The site on this membrane lipoprotein, from an unclassified Caudoviricetes virus, posed a mixed chemical problem. Its helices displayed leucines and tyrosines among glutamates, lysines and arginines, so a binder had to cover nonpolar surface while leaving the neighbouring charges paired or in water. The structures and binding effects described here were a prediction model's plausible estimates, not measurements.

The target sequence was: MKTKLLLIAALLSSPTVQADKFTLDSEVCEYYGTLTLLTLEYKKRGLPFDGLMKYMTADNVNVAGYEIYVVAASAYNTNSVYLNGVEIAIDEDVERNVVNHCMIGRTAE

The starting design, a 70-residue minibinder with three helices, was: DEDEEVEELIDQFVELLEAAVDFLEAIHEGGDPTSKDRFNEFLKQLNELMSKIPDEHRDIFTKKLKEFLQ

A model of the two together, with the target as the first chain:
């Protein structure tokens, strides 16, 4: 049994997951913020987008691979990050804005 | 003081971010079977550093990031 894969599934099916939901949401949302910054620096160096996506994986965080792609692709190809259907302008506050918007959406559940 | 400690954490974050992208640059045309795990370890370490920066000091982060992204 691979505890890394089962930990994510167990947290979703465990009564203690509700006590830890804020922590899990914070980790996910901070991941999107970090991904945004990393993608912008990767783009600044002129590196091809496919090279970034080759190494991205949902295995490390509780996020859907589609959402990882949308965040990175929007940051790389446009002037905005798209997260959960919302456009977040790329400026000096983008990391904070991505995290905050992500948390607002997740805590509304 | 506390501002200097936060600036050190932010400097560590920027250095680690640069290292993560240096790694991607080195392997963007092809890595090896460990490349995915090694890159994801960079992401975990970046998130750990970010979690240590208090929200009240994010203005310091924004200033440093603006200089970095220039």
């Amino acid at each position: 049994m691979k505890t890394k894969l089962l930990l994510i599934a167990a947290l979703l099916s465990s009564p203690t997951v509700q006590a830890d939901k804020f922590t899990l949401d914070s980790e996910v949302c901070e991941y999107y913020g970090t991904l945004t910054l990393l993608t912008l620096e990767y783009k600044k160096r002129g590196l091809p987008f496919d090279g970034l996506m080759k190494y991205m994986t949902a295995d490390n965080v509780n996020v859907a691979g589609y959402e990882i792609y949308v965040v990175a692709a929007s940051a790389y190809n446009t002037n905005s990050v798209y997260l959960n259907g919302v456009e977040i302008a790329i400026d000096e506050d983008v990391e904070r804005n991505v995290v905050n918007h992500c948390m607002i959406g997740r805590t509304a559940e | 003081d506390e501002d200097e400690e936060v600036e050190e954490l932010i400097d560590q974050f920027v250095e680690l971010l640069e290292a993560a992208v240096d790694f991607l640059e080195a392997i963007h045309e092809g890595g090896d079977p460990t490349s995915k795990d090694r890159f994801n370890e960079f992401l975990k370490q970046l998130n750990e550093l970010m979690s240590k920066i208090p929200d009240e000091h994010r203005d310091i982060f924004t200033k440093k990031l603006k200089e970095f992204l220039q």

The first variant carried the loop edits Glu29Met/Gly31Phe, which were predicted to make it bind the target far worse than the starting design. Binder Glu29 had only grazed target Lys54, while Gly31 had made a backbone hydrogen bond to target Tyr55. The variant could not be placed reliably. A phenyl ring may have disturbed the loop, but neither edit was tested alone. The start remained the working design, the one on which further edits were tried.

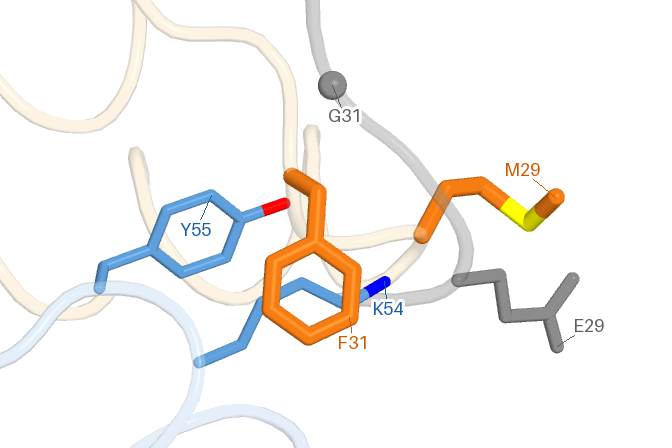
Gly31Phe and Glu29Met are laid onto the earlier pose, with old side chains gray, new ones orange, and target Lys54 and Tyr55 blue. Here and below, any dashes link polar atoms that lie close in one sampled model; the text goes by what most predictions agree on, which may be fewer bonds.

With Asp59Gly/Phe68Tyr in place in helix 3, predicted binding was about the same as for the working design. Binder position 59 traded a marginal contact with target Arg96 for one with Asp93. Tyr68 kept the backbone hydrogen bond to target Lys44 but lost the packing against Glu41. These differences apparently mattered little or cancelled, and neither edit was kept.

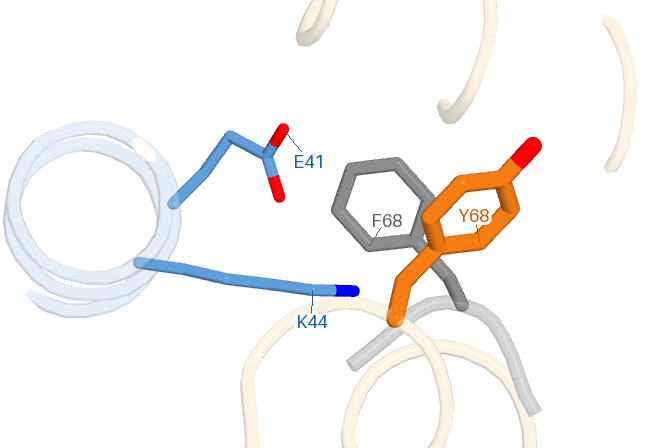
Phe68Tyr is shown with target Glu41 and Lys44.

Following Leu24Ile/Leu43Phe, the modelled complex was far less stable. Binder Leu24, in helix 1, had rested against target Tyr42 and Tyr55, and Leu43, in helix 2, against Tyr31 and Met56. No dependable binding mode emerged. Isoleucine branches next to the backbone and phenylalanine carries a rigid ring, so either could have fitted badly despite being hydrophobic.

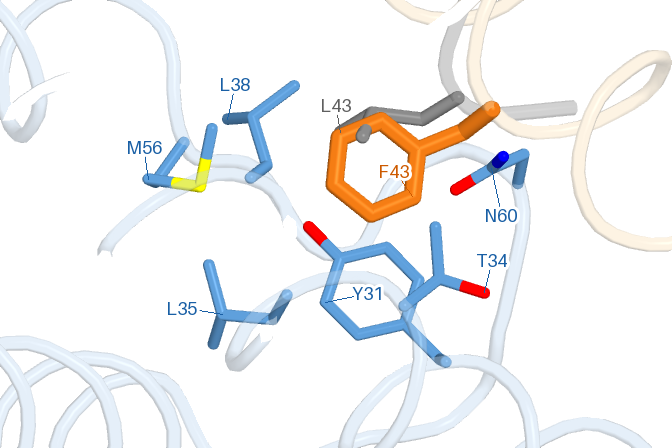
Leu43Phe is shown among target residues including Tyr31, Leu35 and Met56.

Relative to the working design, Glu25Arg/Asp59Lys greatly weakened the predicted association. In helix 1, binder Glu25 had formed a salt bridge with target Arg45 and touched Leu47, while Asp59 lay at the fringe of target Arg96. Both edits put positive charge near an arginine, making repulsion a reasonable inference, although the new arrangement was too uncertain to show it.

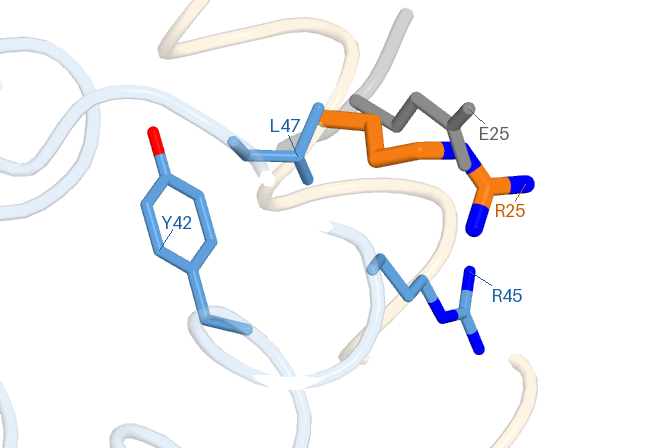
Glu25Arg is overlaid on the earlier pose beside target Tyr42, Arg45 and Leu47.

Leu46Ser, in helix 2, was predicted to make the design bind far worse. The leucine had packed against target Thr34, and with serine the binder found no convincing position. A small polar side chain probably gave up nonpolar packing at the interface, and perhaps within the binder itself.

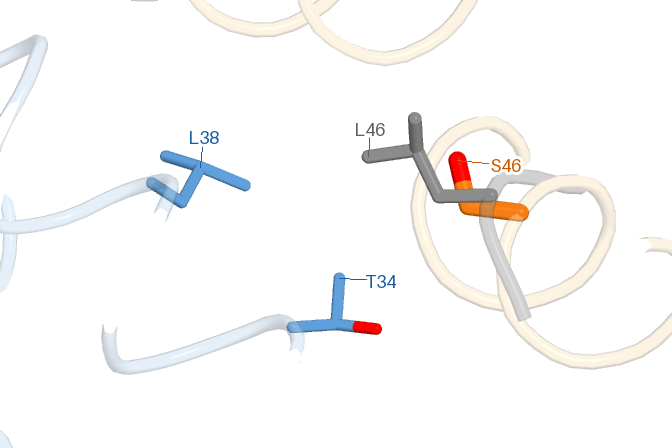
Leu46Ser is shown with target Thr34 and Leu38.

With Val21Glu/Ile27Phe in place, computed binding was much weaker than for the working design. Binder Val21, in helix 1, had nestled among target Glu41, Tyr42 and Arg45. Loop residue Ile27 had met target Tyr55 through packing and a backbone hydrogen bond. The new contacts were unresolved. Burying a carboxylate beside Glu41 could have been costly, though the larger loop residue may also have contributed.

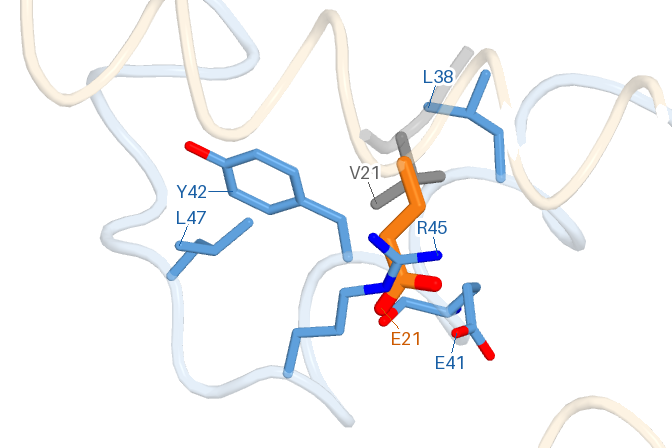
Val21Glu is overlaid on the earlier pose near target Glu41, Tyr42 and Arg45.

Following Glu18Asp/Glu29Met, the complex was predicted to be less stable. Binder Glu18, in helix 1, had made a backbone hydrogen bond to target Arg45, and Glu29 had brushed Lys54. The variant's placement was uncertain. Aspartate favors helices less than glutamate does, but Glu29Met had now appeared in two weakened variants and was also a suspect.

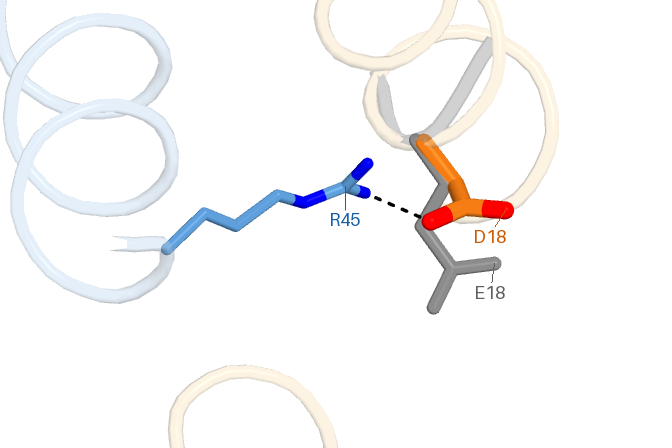
Glu18Asp is shown with target Arg45.

Relative to the working design, still the starting sequence, Glu25Ala weakened the modelled association. Alanine retained the contact with target Leu47 but could not form the salt bridge to Arg45. Because this edit came alone, it suggested that the charge pair contributed something that packing could not replace.

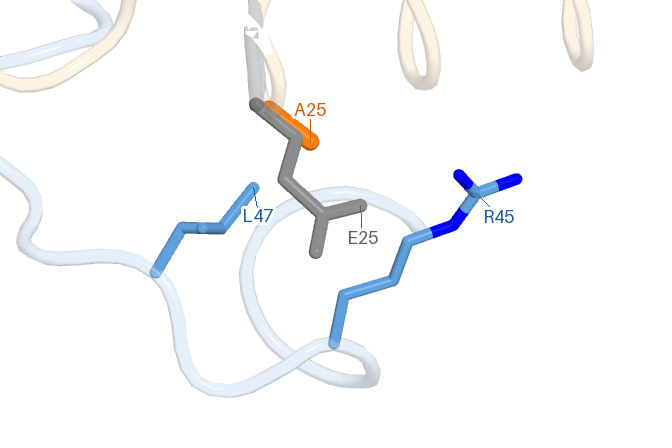
Glu25Ala is shown with target Arg45 and Leu47.

Leu24Met/Thr62Ala was predicted to make the design bind better. Binder Met24 kept target Tyr42 and Tyr55 and also reached Leu38 and Leu52. In helix 3, Ala62 still touched target Glu92 but lost threonine's hydrogen bond to Asp93. Elsewhere, binder Leu17, Leu43 and Leu65 gained contacts with target Glu41, Thr34 and Glu92, respectively. Binder Ile27 and Gly31 lost their backbone hydrogen bonds to Tyr55, and Ile27 its packing too. Methionine's long, flexible chain may have outweighed those losses, though its share was not isolated. Both edits entered the working design.

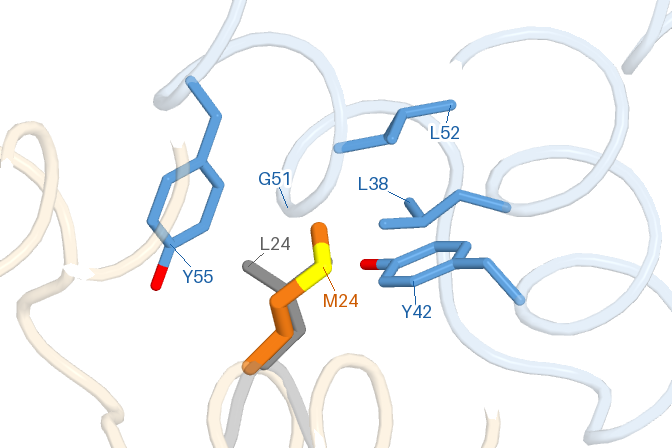
Leu24Met is shown with target Leu38, Tyr42, Leu52 and Tyr55.

With Asn47Val in place in helix 2, expected binding was about the same as for the new working design. Asparagine had touched target Glu30 and hydrogen-bonded to Thr34. Valine lost that bond but lay against target Phe22, Glu27, Glu30 and Tyr31, while some contacts shifted elsewhere. Broader packing seemed to offset the polar loss, and the edit was not retained.

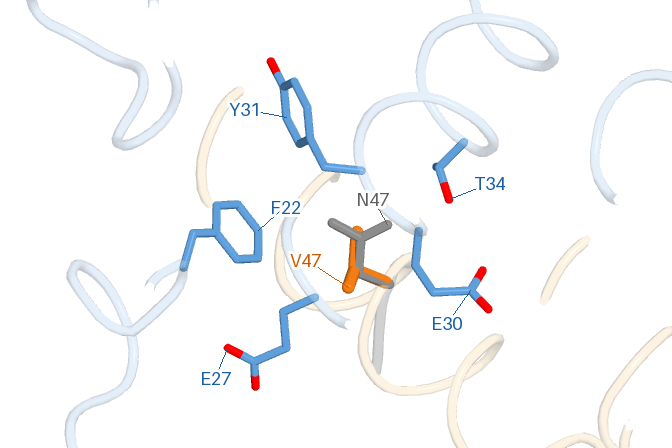
Asn47Val is shown near target Phe22, Glu27, Glu30, Tyr31 and Thr34, with the old binder laid onto the new pose.

Following Val21Tyr/Asp22Trp in helix 1, the computed complex was far less stable. The edits replaced the compact valine beside target Glu41, Tyr42 and Arg45 and removed the aspartate that formed a salt bridge with Arg45. No trustworthy arrangement was found. Crowding by two large rings and loss of the charge pair were both plausible causes.

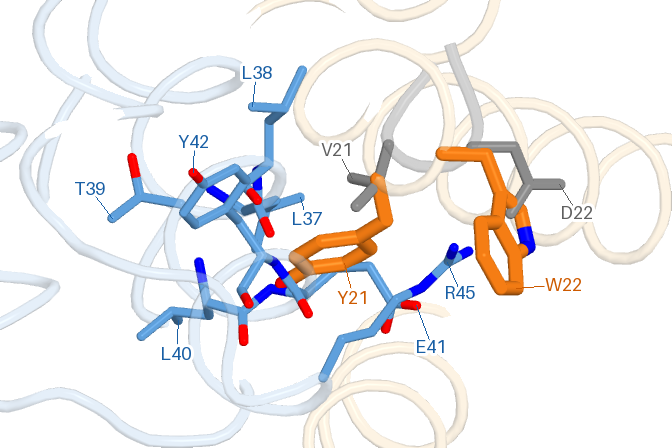
Val21Tyr and Asp22Trp are overlaid on the earlier pose near target Leu38, Glu41, Tyr42 and Arg45.

Relative to the working design, Ala20Ile/Gly31Tyr weakened the predicted association. Binder Ile20, in helix 1, and Tyr31, in the loop, turned glancing contacts into packing against target Leu38 and Lys54, respectively, while binder Leu43 lost target Thr34. These contacts did not clearly explain the decline.

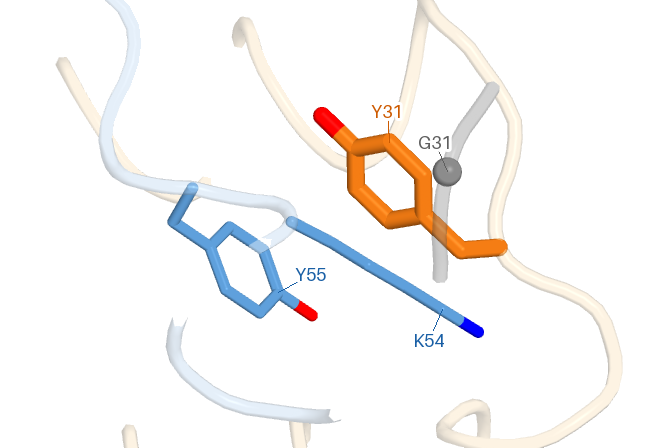
Gly31Tyr is shown near target Lys54 and Tyr55, with the old binder laid onto the new pose.

Leu43Met/Arg58Tyr made the design bind better in the prediction. Binder Met43 kept target Tyr31 and Thr34 and added Leu35, perhaps bending into a space that suited the earlier phenylalanine poorly. In helix 3, Arg58 had paired with target Glu95 but also pressed against the positive Arg96. Tyrosine gave up the salt bridge, removed the like-charge encounter, and hydrogen-bonded to the backbone of Arg96 while still packing against that residue. Binder Ser35 regained target Tyr55, while Leu17 and Leu65 lost their recently acquired contacts. Either edit could have supplied the benefit, and both were carried forward.

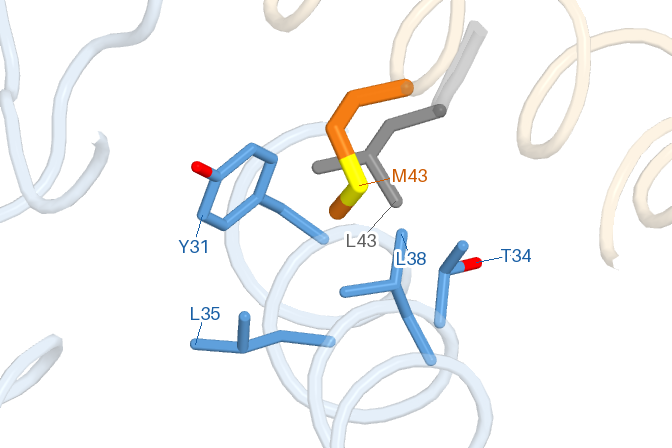
Leu43Met is shown with target Tyr31, Thr34, Leu35 and Leu38.

With Met50Arg in place in helix 2, predicted binding was stronger than for the working design. Methionine had simply leaned against target Glu95. Arginine, a long chain with a positive tip, preserved that packing and added a salt bridge, probably filling the role vacated by binder Arg58. Binder Lys66 also gained a salt bridge to target Glu92, which Ala62 no longer touched. The edit joined the working design.

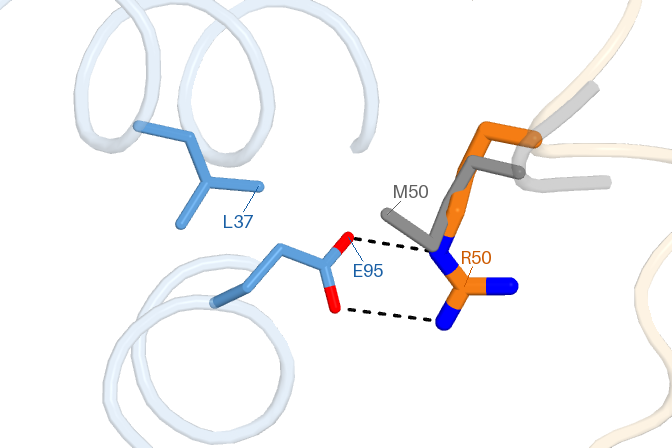
Met50Arg is shown with target Leu37 and Glu95.

Following Leu17Ile/Glu25Gln in helix 1, the modelled complex was less stable. Binder Ile17 kept target Leu37 but exchanged Leu38 for Glu41. Gln25 still touched target Leu47, but offered Arg45 a hydrogen bond in place of a salt bridge. Elsewhere, binder His28 gained target Pro48, Lys66 lost its bridge to target Glu92, and Leu69 lost target Glu41. The result agreed with Glu25Ala in pointing to a need for negative charge, although isoleucine may have shared the blame.

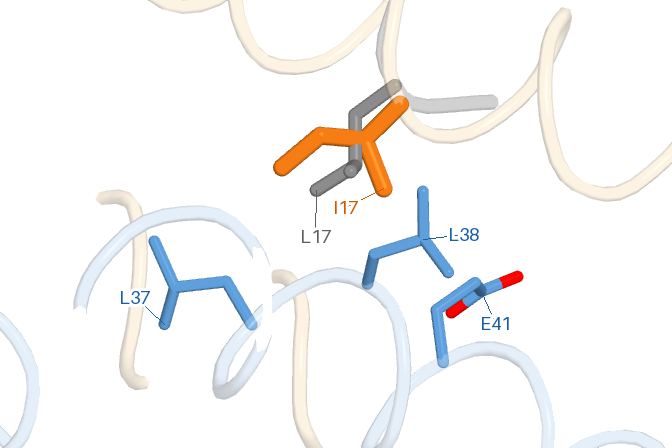
Leu17Ile is shown with target Leu37, Leu38 and Glu41.

Relative to the working design, Gly31Pro left the predicted association essentially unchanged. Proline settled against target Lys54 and Tyr55, which glycine had only skimmed. The loop apparently tolerated a small rigid ring without profiting from the closer contact, and the edit was not kept.

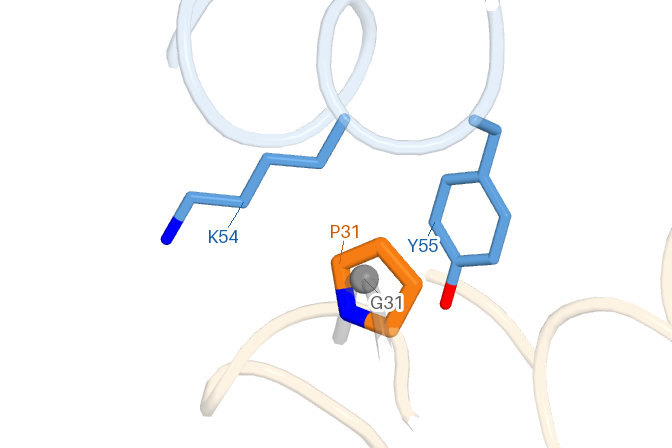
Gly31Pro is shown with target Lys54 and Tyr55.

The best design overall carried Leu24Met/Leu43Met/Met50Arg/Arg58Tyr/Thr62Ala. It was predicted to bind far better than the start, and its interface was modelled with confidence.

Its sequence was: DEDEEVEELIDQFVELLEAAVDFMEAIHEGGDPTSKDRFNEFMKQLNELRSKIPDEHYDIFAKKLKEFLQ

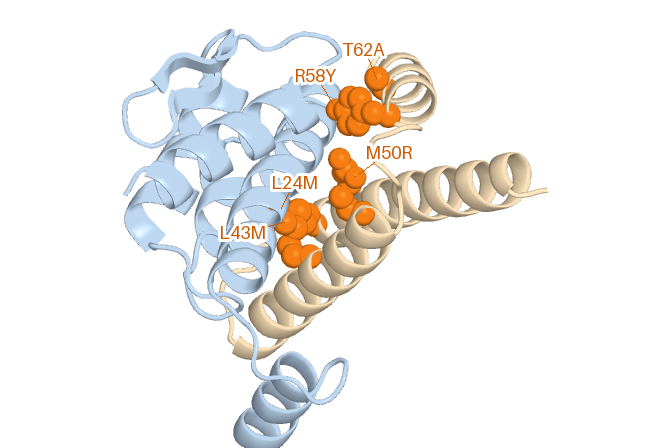
The whole final complex is shown with the target pale blue, the binder pale orange, and side chains that differ from the start as orange spheres.

Taken together, the predictions favored a nonpolar centre bordered by matched charges. Binder Phe13, Leu17, Phe39, Leu46 and Leu65 covered the patch around target Thr34, Leu37 and Leu38, and compact Val21 fitted beside target Tyr42. Flexible methionines at binder positions 24 and 43 extended the packing, although each arrived with a second edit. At the border, the favored design offered acidic residues at 22 and 25 to target Arg45, Arg50 to target Glu95, Lys66 to target Glu92, and a neutral, hydrogen-bonding Tyr58 to target Arg96.

The predictions argued most directly against removing the charge at binder position 25 or putting a small polar residue at 46. Paired edits also cautioned against charge or bulk at 21, isoleucine at 17 or 24, and aromatic rings at 31 or 43. Extra packing at 31 or 47 was not enough by itself to improve predicted binding.